User: The target is a BRCT domain-containing protein from Coprobacillaceae, possibly just one domain of it, and the binder is a nanobody.

Target: MNIYPFAFDEIFDIDLTGKFVVTGLFTSMRRSDVVHYIYSHGGTVLSAPTRATDYLIVGGEKSKTWKYGQYGTKIRKGLDLREKDEKILIISEEDFMRCIGG

Starting nanobody: QVKLEESGGGSVQTGGSLRLTCAASGRTSSIHIMGWFRQAPGKEREFVSGINMRRGRTGYADSVKGRFTISRDNAKNTVDLQMNSLKPEDTAIYYCAASLSKKGQTPASGYDYWGQGTQVTVSS

The predicted pose of the binder on its target:
Amino acid sequence: MNIYPFAFDEIFDIDLTGKFVVTGLFTSMRRSDVVHYIYSHGGTVLSAPTRATDYLIVGGEKSKTWKYGQYGTKIRKGLDLREKDEKILIISEEDFMRCIGG
Amino acid sequence: QVKLEESGGGSVQTGGSLRLTCAASGRTSSIHIMGWFRQAPGKEREFVSGINMRRGRTGYADSVKGRFTISRDNAKNTVDLQMNSLKPEDTAIYYCAASLSKKGQTPASGYDYWGQGTQVTVSS
């Protein structure tokens, strides 16, 4: 299931009132629809990961640039924060969809 | 401070059932997530099941889906794990865990309080 060059954090539930960053190419929802859903449920969407970020949602479609070691800046920042033991959880689009759909 | 106490462990034959109960006491209003982990000899502690104490959302490890059911009783601050169709592979020490985080994580590092564990043994 997880074929990304980094590991996602595993979750069974999500706090939609938290602070989110959304990035990558999506297969199930448009990125803009994810942003709208989060705001409508009391959450906040940030432009880039910070120490205040609760979740980074990564779209499920593979990016051709990943084979060249080129993540987007949001993914690289999220990975750096996680390596420093910050609270951010890096989650897949699939896990996000499962948590909000039931 | 939160204290967790497990009960209900024991021995059964393959195909049998057991029900574990975890009772939380102390400052229980700060607990958002409760769950069950297990550890077999020579293995790392692994997630079994979790529940959001306020919303009721549940999660299960793939190895137990369809056989185990987690439930809560907020009046008693308890969480039960009903374990059906038990297999020898389910033999382990089962630990109750609680988290102050709302994030519903499955890794053990996401849990702040732990019980002392209860043995479950499933014979062939």

Where is the site?

Expert: It spans a largely acidic target loop from Asp9 to Thr17, together with Asp54, Tyr55, Lys87 and Leu89. Numbering is sequential along each chain, not by an antibody scheme. All structures and outcomes here are computed predictions, and none comes from an assay.

User: What does Arg55His do in the binder's CDR2?

Expert: Arg55 forms a salt bridge with target Asp13. The replacement is predicted to leave binding about unchanged. Histidine only grazes Asp13, so the bridge appears dispensable. The starting design remains the incumbent.

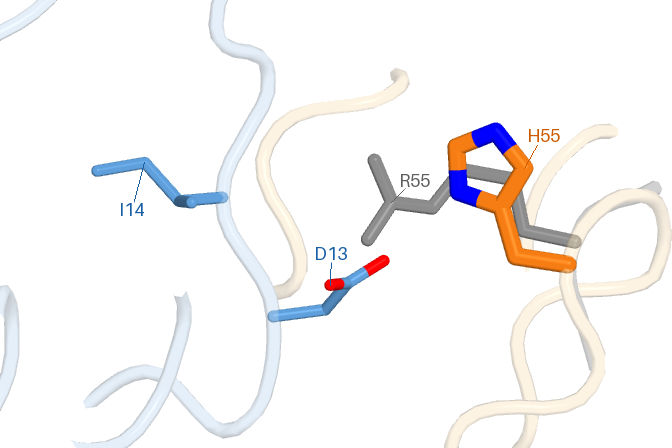
Arg55His near target Asp13 and Ile14, with the old side chain gray, the new one orange and target residues blue. Dashes in these pictures mark polar contacts in a single prediction; the text goes by what most predictions agree on, which may be fewer bonds.

User: And Ile51Val + Arg55Gln, both in CDR2?

Expert: Ile51 brushes target Phe12, while Arg55 pairs with Asp13. The calculation neither favors nor disfavors this mutant, so the incumbent stays. Valine still brushes Phe12, and glutamine makes no lasting target contact.

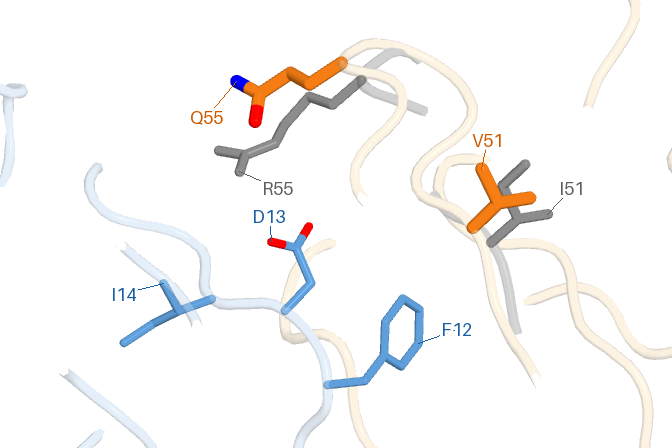
Ile51Val + Arg55Gln beside target Phe12, Asp13 and Ile14.

User: What about Arg55Gly?

Expert: This removes the side chain bridging to target Asp13 altogether. It is expected neither to help nor to hurt, and is not kept. Glycine has no stable contact with the target, suggesting that the interface rests on other residues.

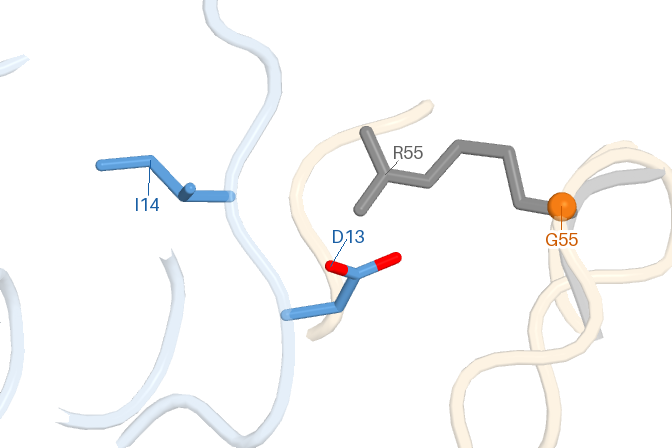
Arg55Gly near target Asp13 and Ile14.

User: How does Tyr111Phe fare in CDR3?

Expert: Tyr111 makes only glancing contact with target Phe12. By the model, the mutant is about as likely to bind as the incumbent, which stands. Phenylalanine loses that contact, and the hydroxyl seems unnecessary.

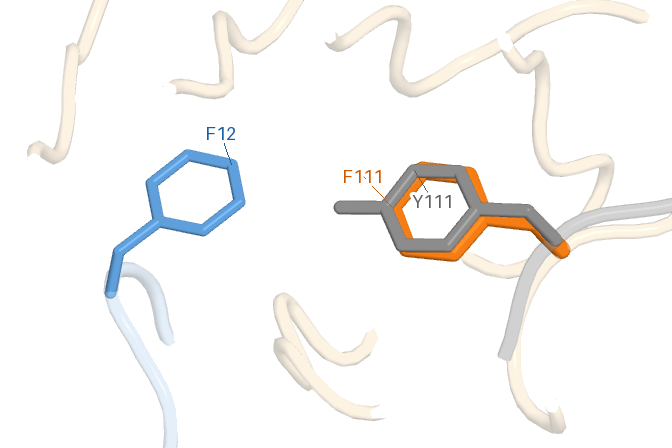
Tyr111Phe near target Phe12.

User: What if the charge is reversed with Arg55Asp?

Expert: Arg55 offers target Asp13 a complementary charge. Predicted binding is again essentially unchanged, and the incumbent holds. Aspartate puts a like charge close to Asp13, perhaps tolerated because water screens the repulsion.

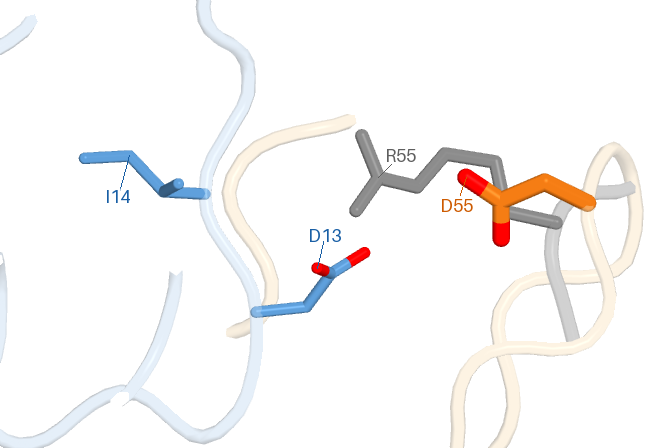
Arg55Asp beside target Asp13 and Ile14.

User: And Tyr111Arg?

Expert: The tyrosine just skims target Phe12. Arginine is predicted to weaken binding greatly and is dropped. The model finds no reliable placement for the binder. So light a contact cannot explain this, but the ring may support the shape of CDR3.

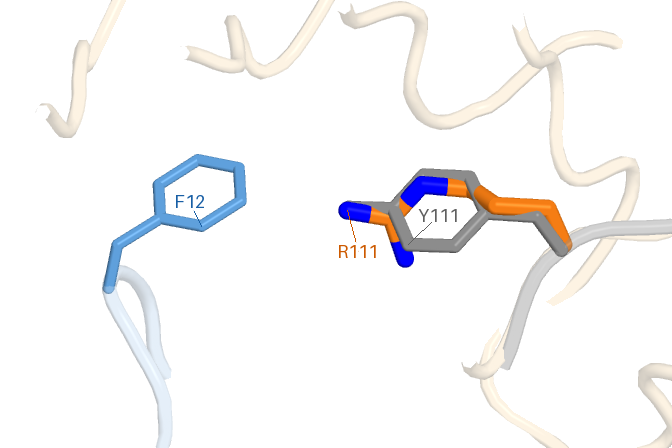
Tyr111Arg laid onto the earlier design's pose, near target Phe12.

User: What happens with Gly104Phe in CDR3?

Expert: Gly104 hydrogen-bonds to target Phe12, backbone to backbone. The calculation strongly disfavors the replacement, so glycine stays. No dependable complex emerges, probably because backbones this close leave no room for a ring.

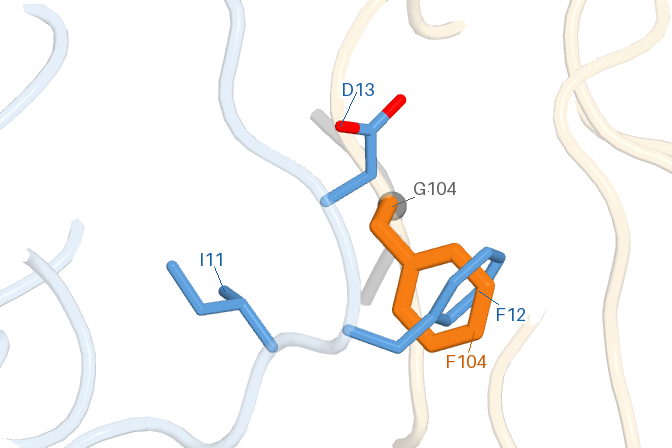
Gly104Phe laid onto the earlier design's pose, beside target Ile11, Phe12 and Asp13.

User: And its neighbor, with Gln105Arg?

Expert: Gln105 rests against target Leu89. Arginine is predicted to strengthen binding, and this mutant becomes the incumbent. The Leu89 contact persists, binder Gly104 adds a backbone hydrogen bond to target Asp13, and binder Pro107 settles against Glu10. A long, positive side chain plausibly suits this spot, reaching the leucine while complementing nearby acids.

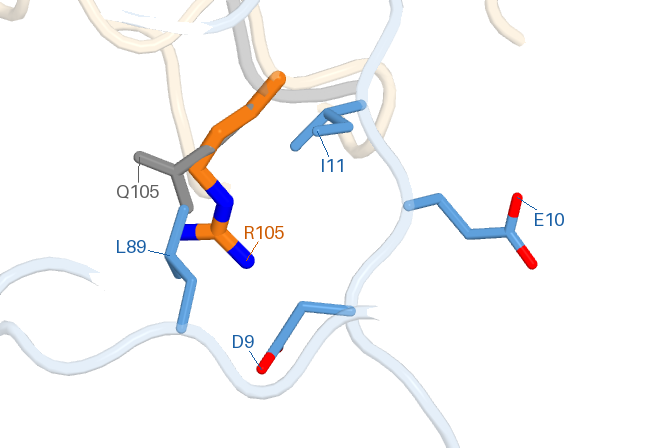
Gln105Arg among target Asp9, Glu10, Ile11 and Leu89.

User: What does Tyr111Ser do?

Expert: Tyr111 still lies at the fringe of target Phe12. Serine is expected to hurt badly and is discarded. The complex cannot be modelled with confidence. Since phenylalanine is tolerated but arginine and serine are not, the aromatic ring seems to be what matters.

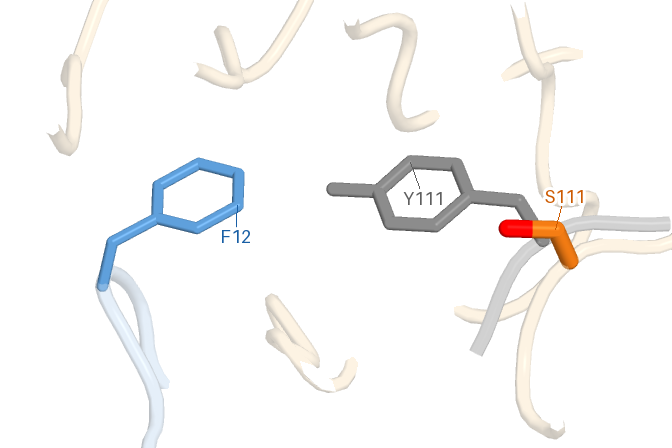
Tyr111Ser near target Phe12.

User: How about Ile33Phe in CDR1?

Expert: Ile33 sits against target Phe12. The mutant is less likely to bind, by the model, so isoleucine stays. Phenylalanine touches both Phe12 and Asp13, but binder Pro107 loses Glu10. The larger ring may nudge the binder out of its fit.

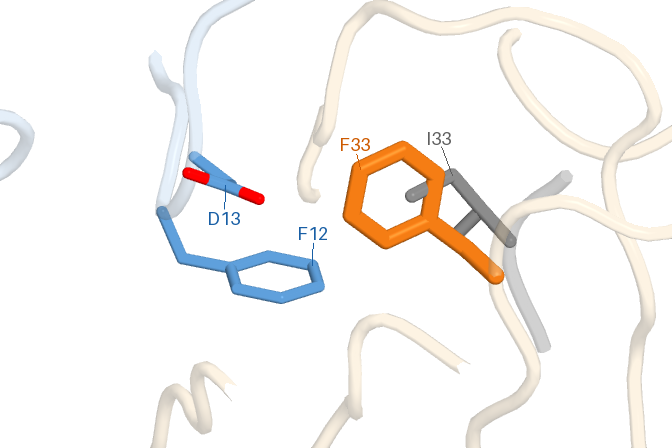
Ile33Phe beside target Phe12 and Asp13.

User: And Asn52Ser + Arg105Lys?

Expert: In CDR2, Asn52 hydrogen-bonds to target Asp13, while Arg105 lies against Leu89. The pair is predicted to weaken binding sharply and is not adopted. Serine keeps the hydrogen bond and lysine keeps the Leu89 contact, but binder Thr106 loses Phe12 and Pro107 loses Glu10. CDR3 may sit less snugly, though neither replacement can be blamed alone.

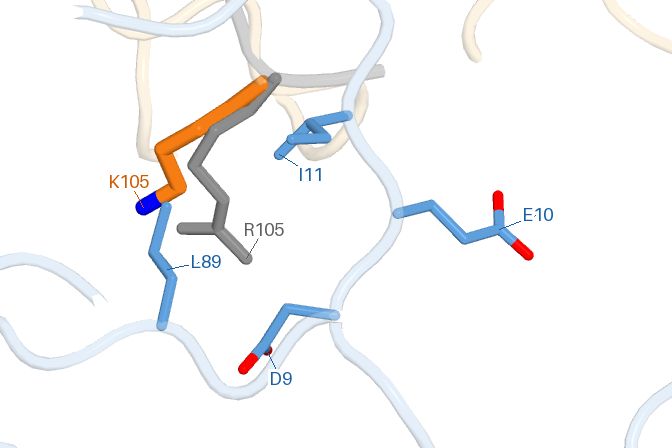
Arg105Lys among target Asp9, Glu10, Ile11 and Leu89.

User: What about Asn52Phe?

Expert: Asn52 supplies that hydrogen bond to target Asp13. Phenylalanine is heavily disfavored by the calculation, and the incumbent remains. No trustworthy binding arrangement appears. The ring cannot donate a hydrogen bond and probably crowds the aspartate.

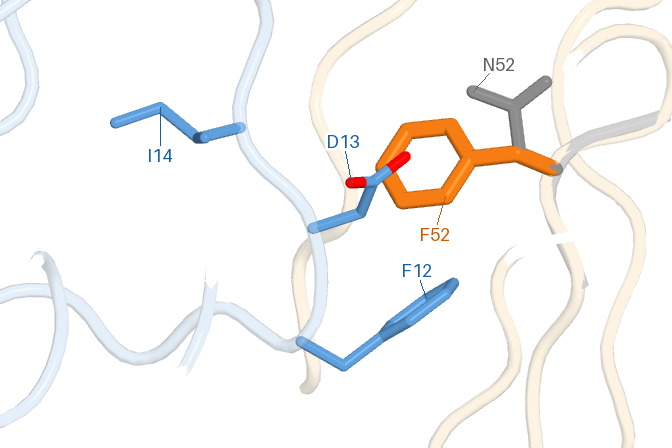
Asn52Phe laid onto the earlier design's pose, beside target Phe12, Asp13 and Ile14.

User: How does Lys103Tyr fare in CDR3?

Expert: Lys103 lies along target Asp54, Tyr55 and Leu89, forming a salt bridge with Asp54 and a hydrogen bond to the Lys87 backbone. By the model, the mutant is far less likely to bind, so lysine stays. Its position on the target becomes uncertain. Tyrosine presumably cannot reproduce a slender chain ending in a positive charge.

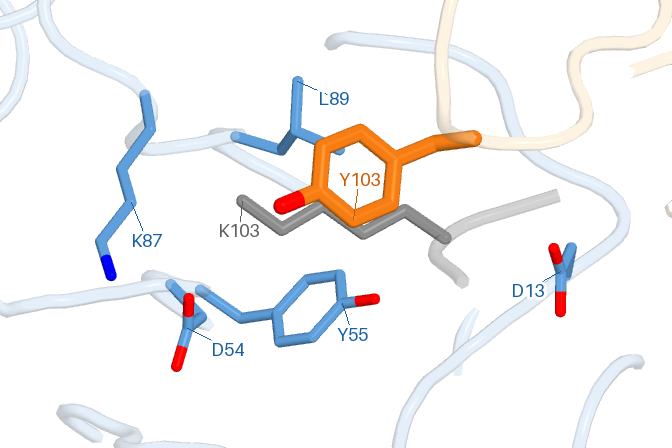
Lys103Tyr among target Asp13, Asp54, Tyr55, Lys87 and Leu89.

User: And Arg57Val + Thr106Val?

Expert: In CDR2, Arg57 touches target Asp13 and Cys99 and hydrogen-bonds to the backbones of Arg98 and Cys99. In CDR3, Thr106 contacts Glu10, Ile11 and Phe12, pairing its backbone with Glu10's. Together the replacements are expected to help, and both enter the incumbent. Val57 retains only Asp13. Val106 keeps the backbone bond and its contacts with Glu10 and Ile11, while binder Pro107 loses Glu10. These losses do not explain the gain, and neither valine can be credited separately.

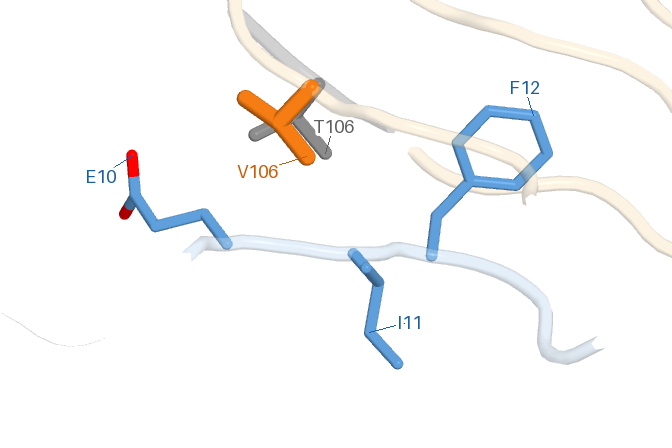
Thr106Val beside target Glu10, Ile11 and Phe12.

User: What does Ile33Leu + Arg105Gly do?

Expert: Ile33 leans on target Phe12, and Arg105 on Leu89. The calculation disfavors the combination, leaving the incumbent in place. Leucine only grazes Phe12, and glycine merely brushes Glu10, Ile11, Phe12 and Leu89. Binder Lys102 gains a salt bridge with Asp15 and Lys103 a backbone hydrogen bond to Tyr55, apparently too little to offset looser packing from either or both replacements.

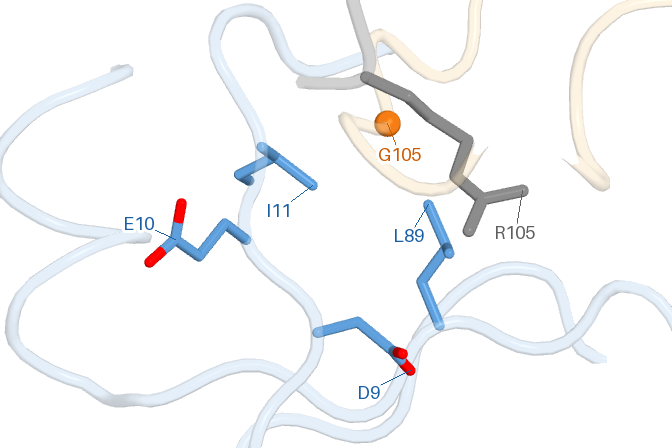
Arg105Gly among target Asp9, Glu10, Ile11 and Leu89.

User: And Val57Asn?

Expert: Val57 touches target Asp13 without hydrogen bonding. Asparagine is predicted to strengthen binding and joins the incumbent. It keeps the contact and adds a hydrogen bond to Asp13, likely because an amide suits a carboxylate better than a nonpolar side chain does.

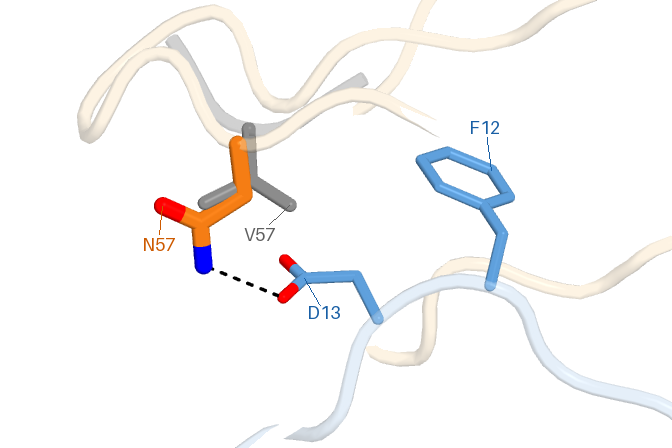
Val57Asn beside target Phe12 and Asp13.

User: Which design is best overall?

Expert: The one carrying Arg57Asn + Gln105Arg + Thr106Val: QVKLEESGGGSVQTGGSLRLTCAASGRTSSIHIMGWFRQAPGKEREFVSGINMRRGNTGYADSVKGRFTISRDNAKNTVDLQMNSLKPEDTAIYYCAASLSKKGRVPASGYDYWGQGTQVTVSS

It is strongly favored over the start by the calculation, although its modelled interface is only moderately confident. In that complex, binder Arg105 also forms a salt bridge with target Asp9.

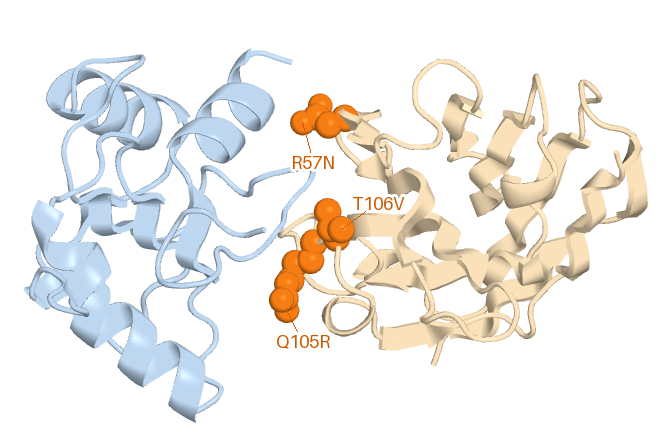
The whole final complex, with the target pale blue, the binder pale orange and side chains that differ from the start as orange spheres.

User: So what does this target want from a binder?

Expert: The predictions favor a CDR3 whose backbone pairs with the target's acidic loop, through Gly104 to Phe12 and Asp13, and through Val106 to Glu10. Long, positive side chains flank the glycine: Lys103 reaches target Asp54, and Arg105 spans Asp9 and Leu89. Binder Lys102 and Pro107 add contacts with Asp15 and Glu10.

Target Phe12 is met by hydrophobic binder residues, Ile33 and framework Phe47. Target Asp13 appears best served by compact hydrogen-bond donors, Asn52 and Asn57. Binder position 111 seems to need an aromatic ring, whereas position 55 tolerates every replacement tried.

The predictions argue against aromatic replacements at binder positions 33, 52, 103 and 104, and against losing the ring at 111. They also disfavor Asn52Ser + Arg105Lys and Ile33Leu + Arg105Gly, though only as pairs.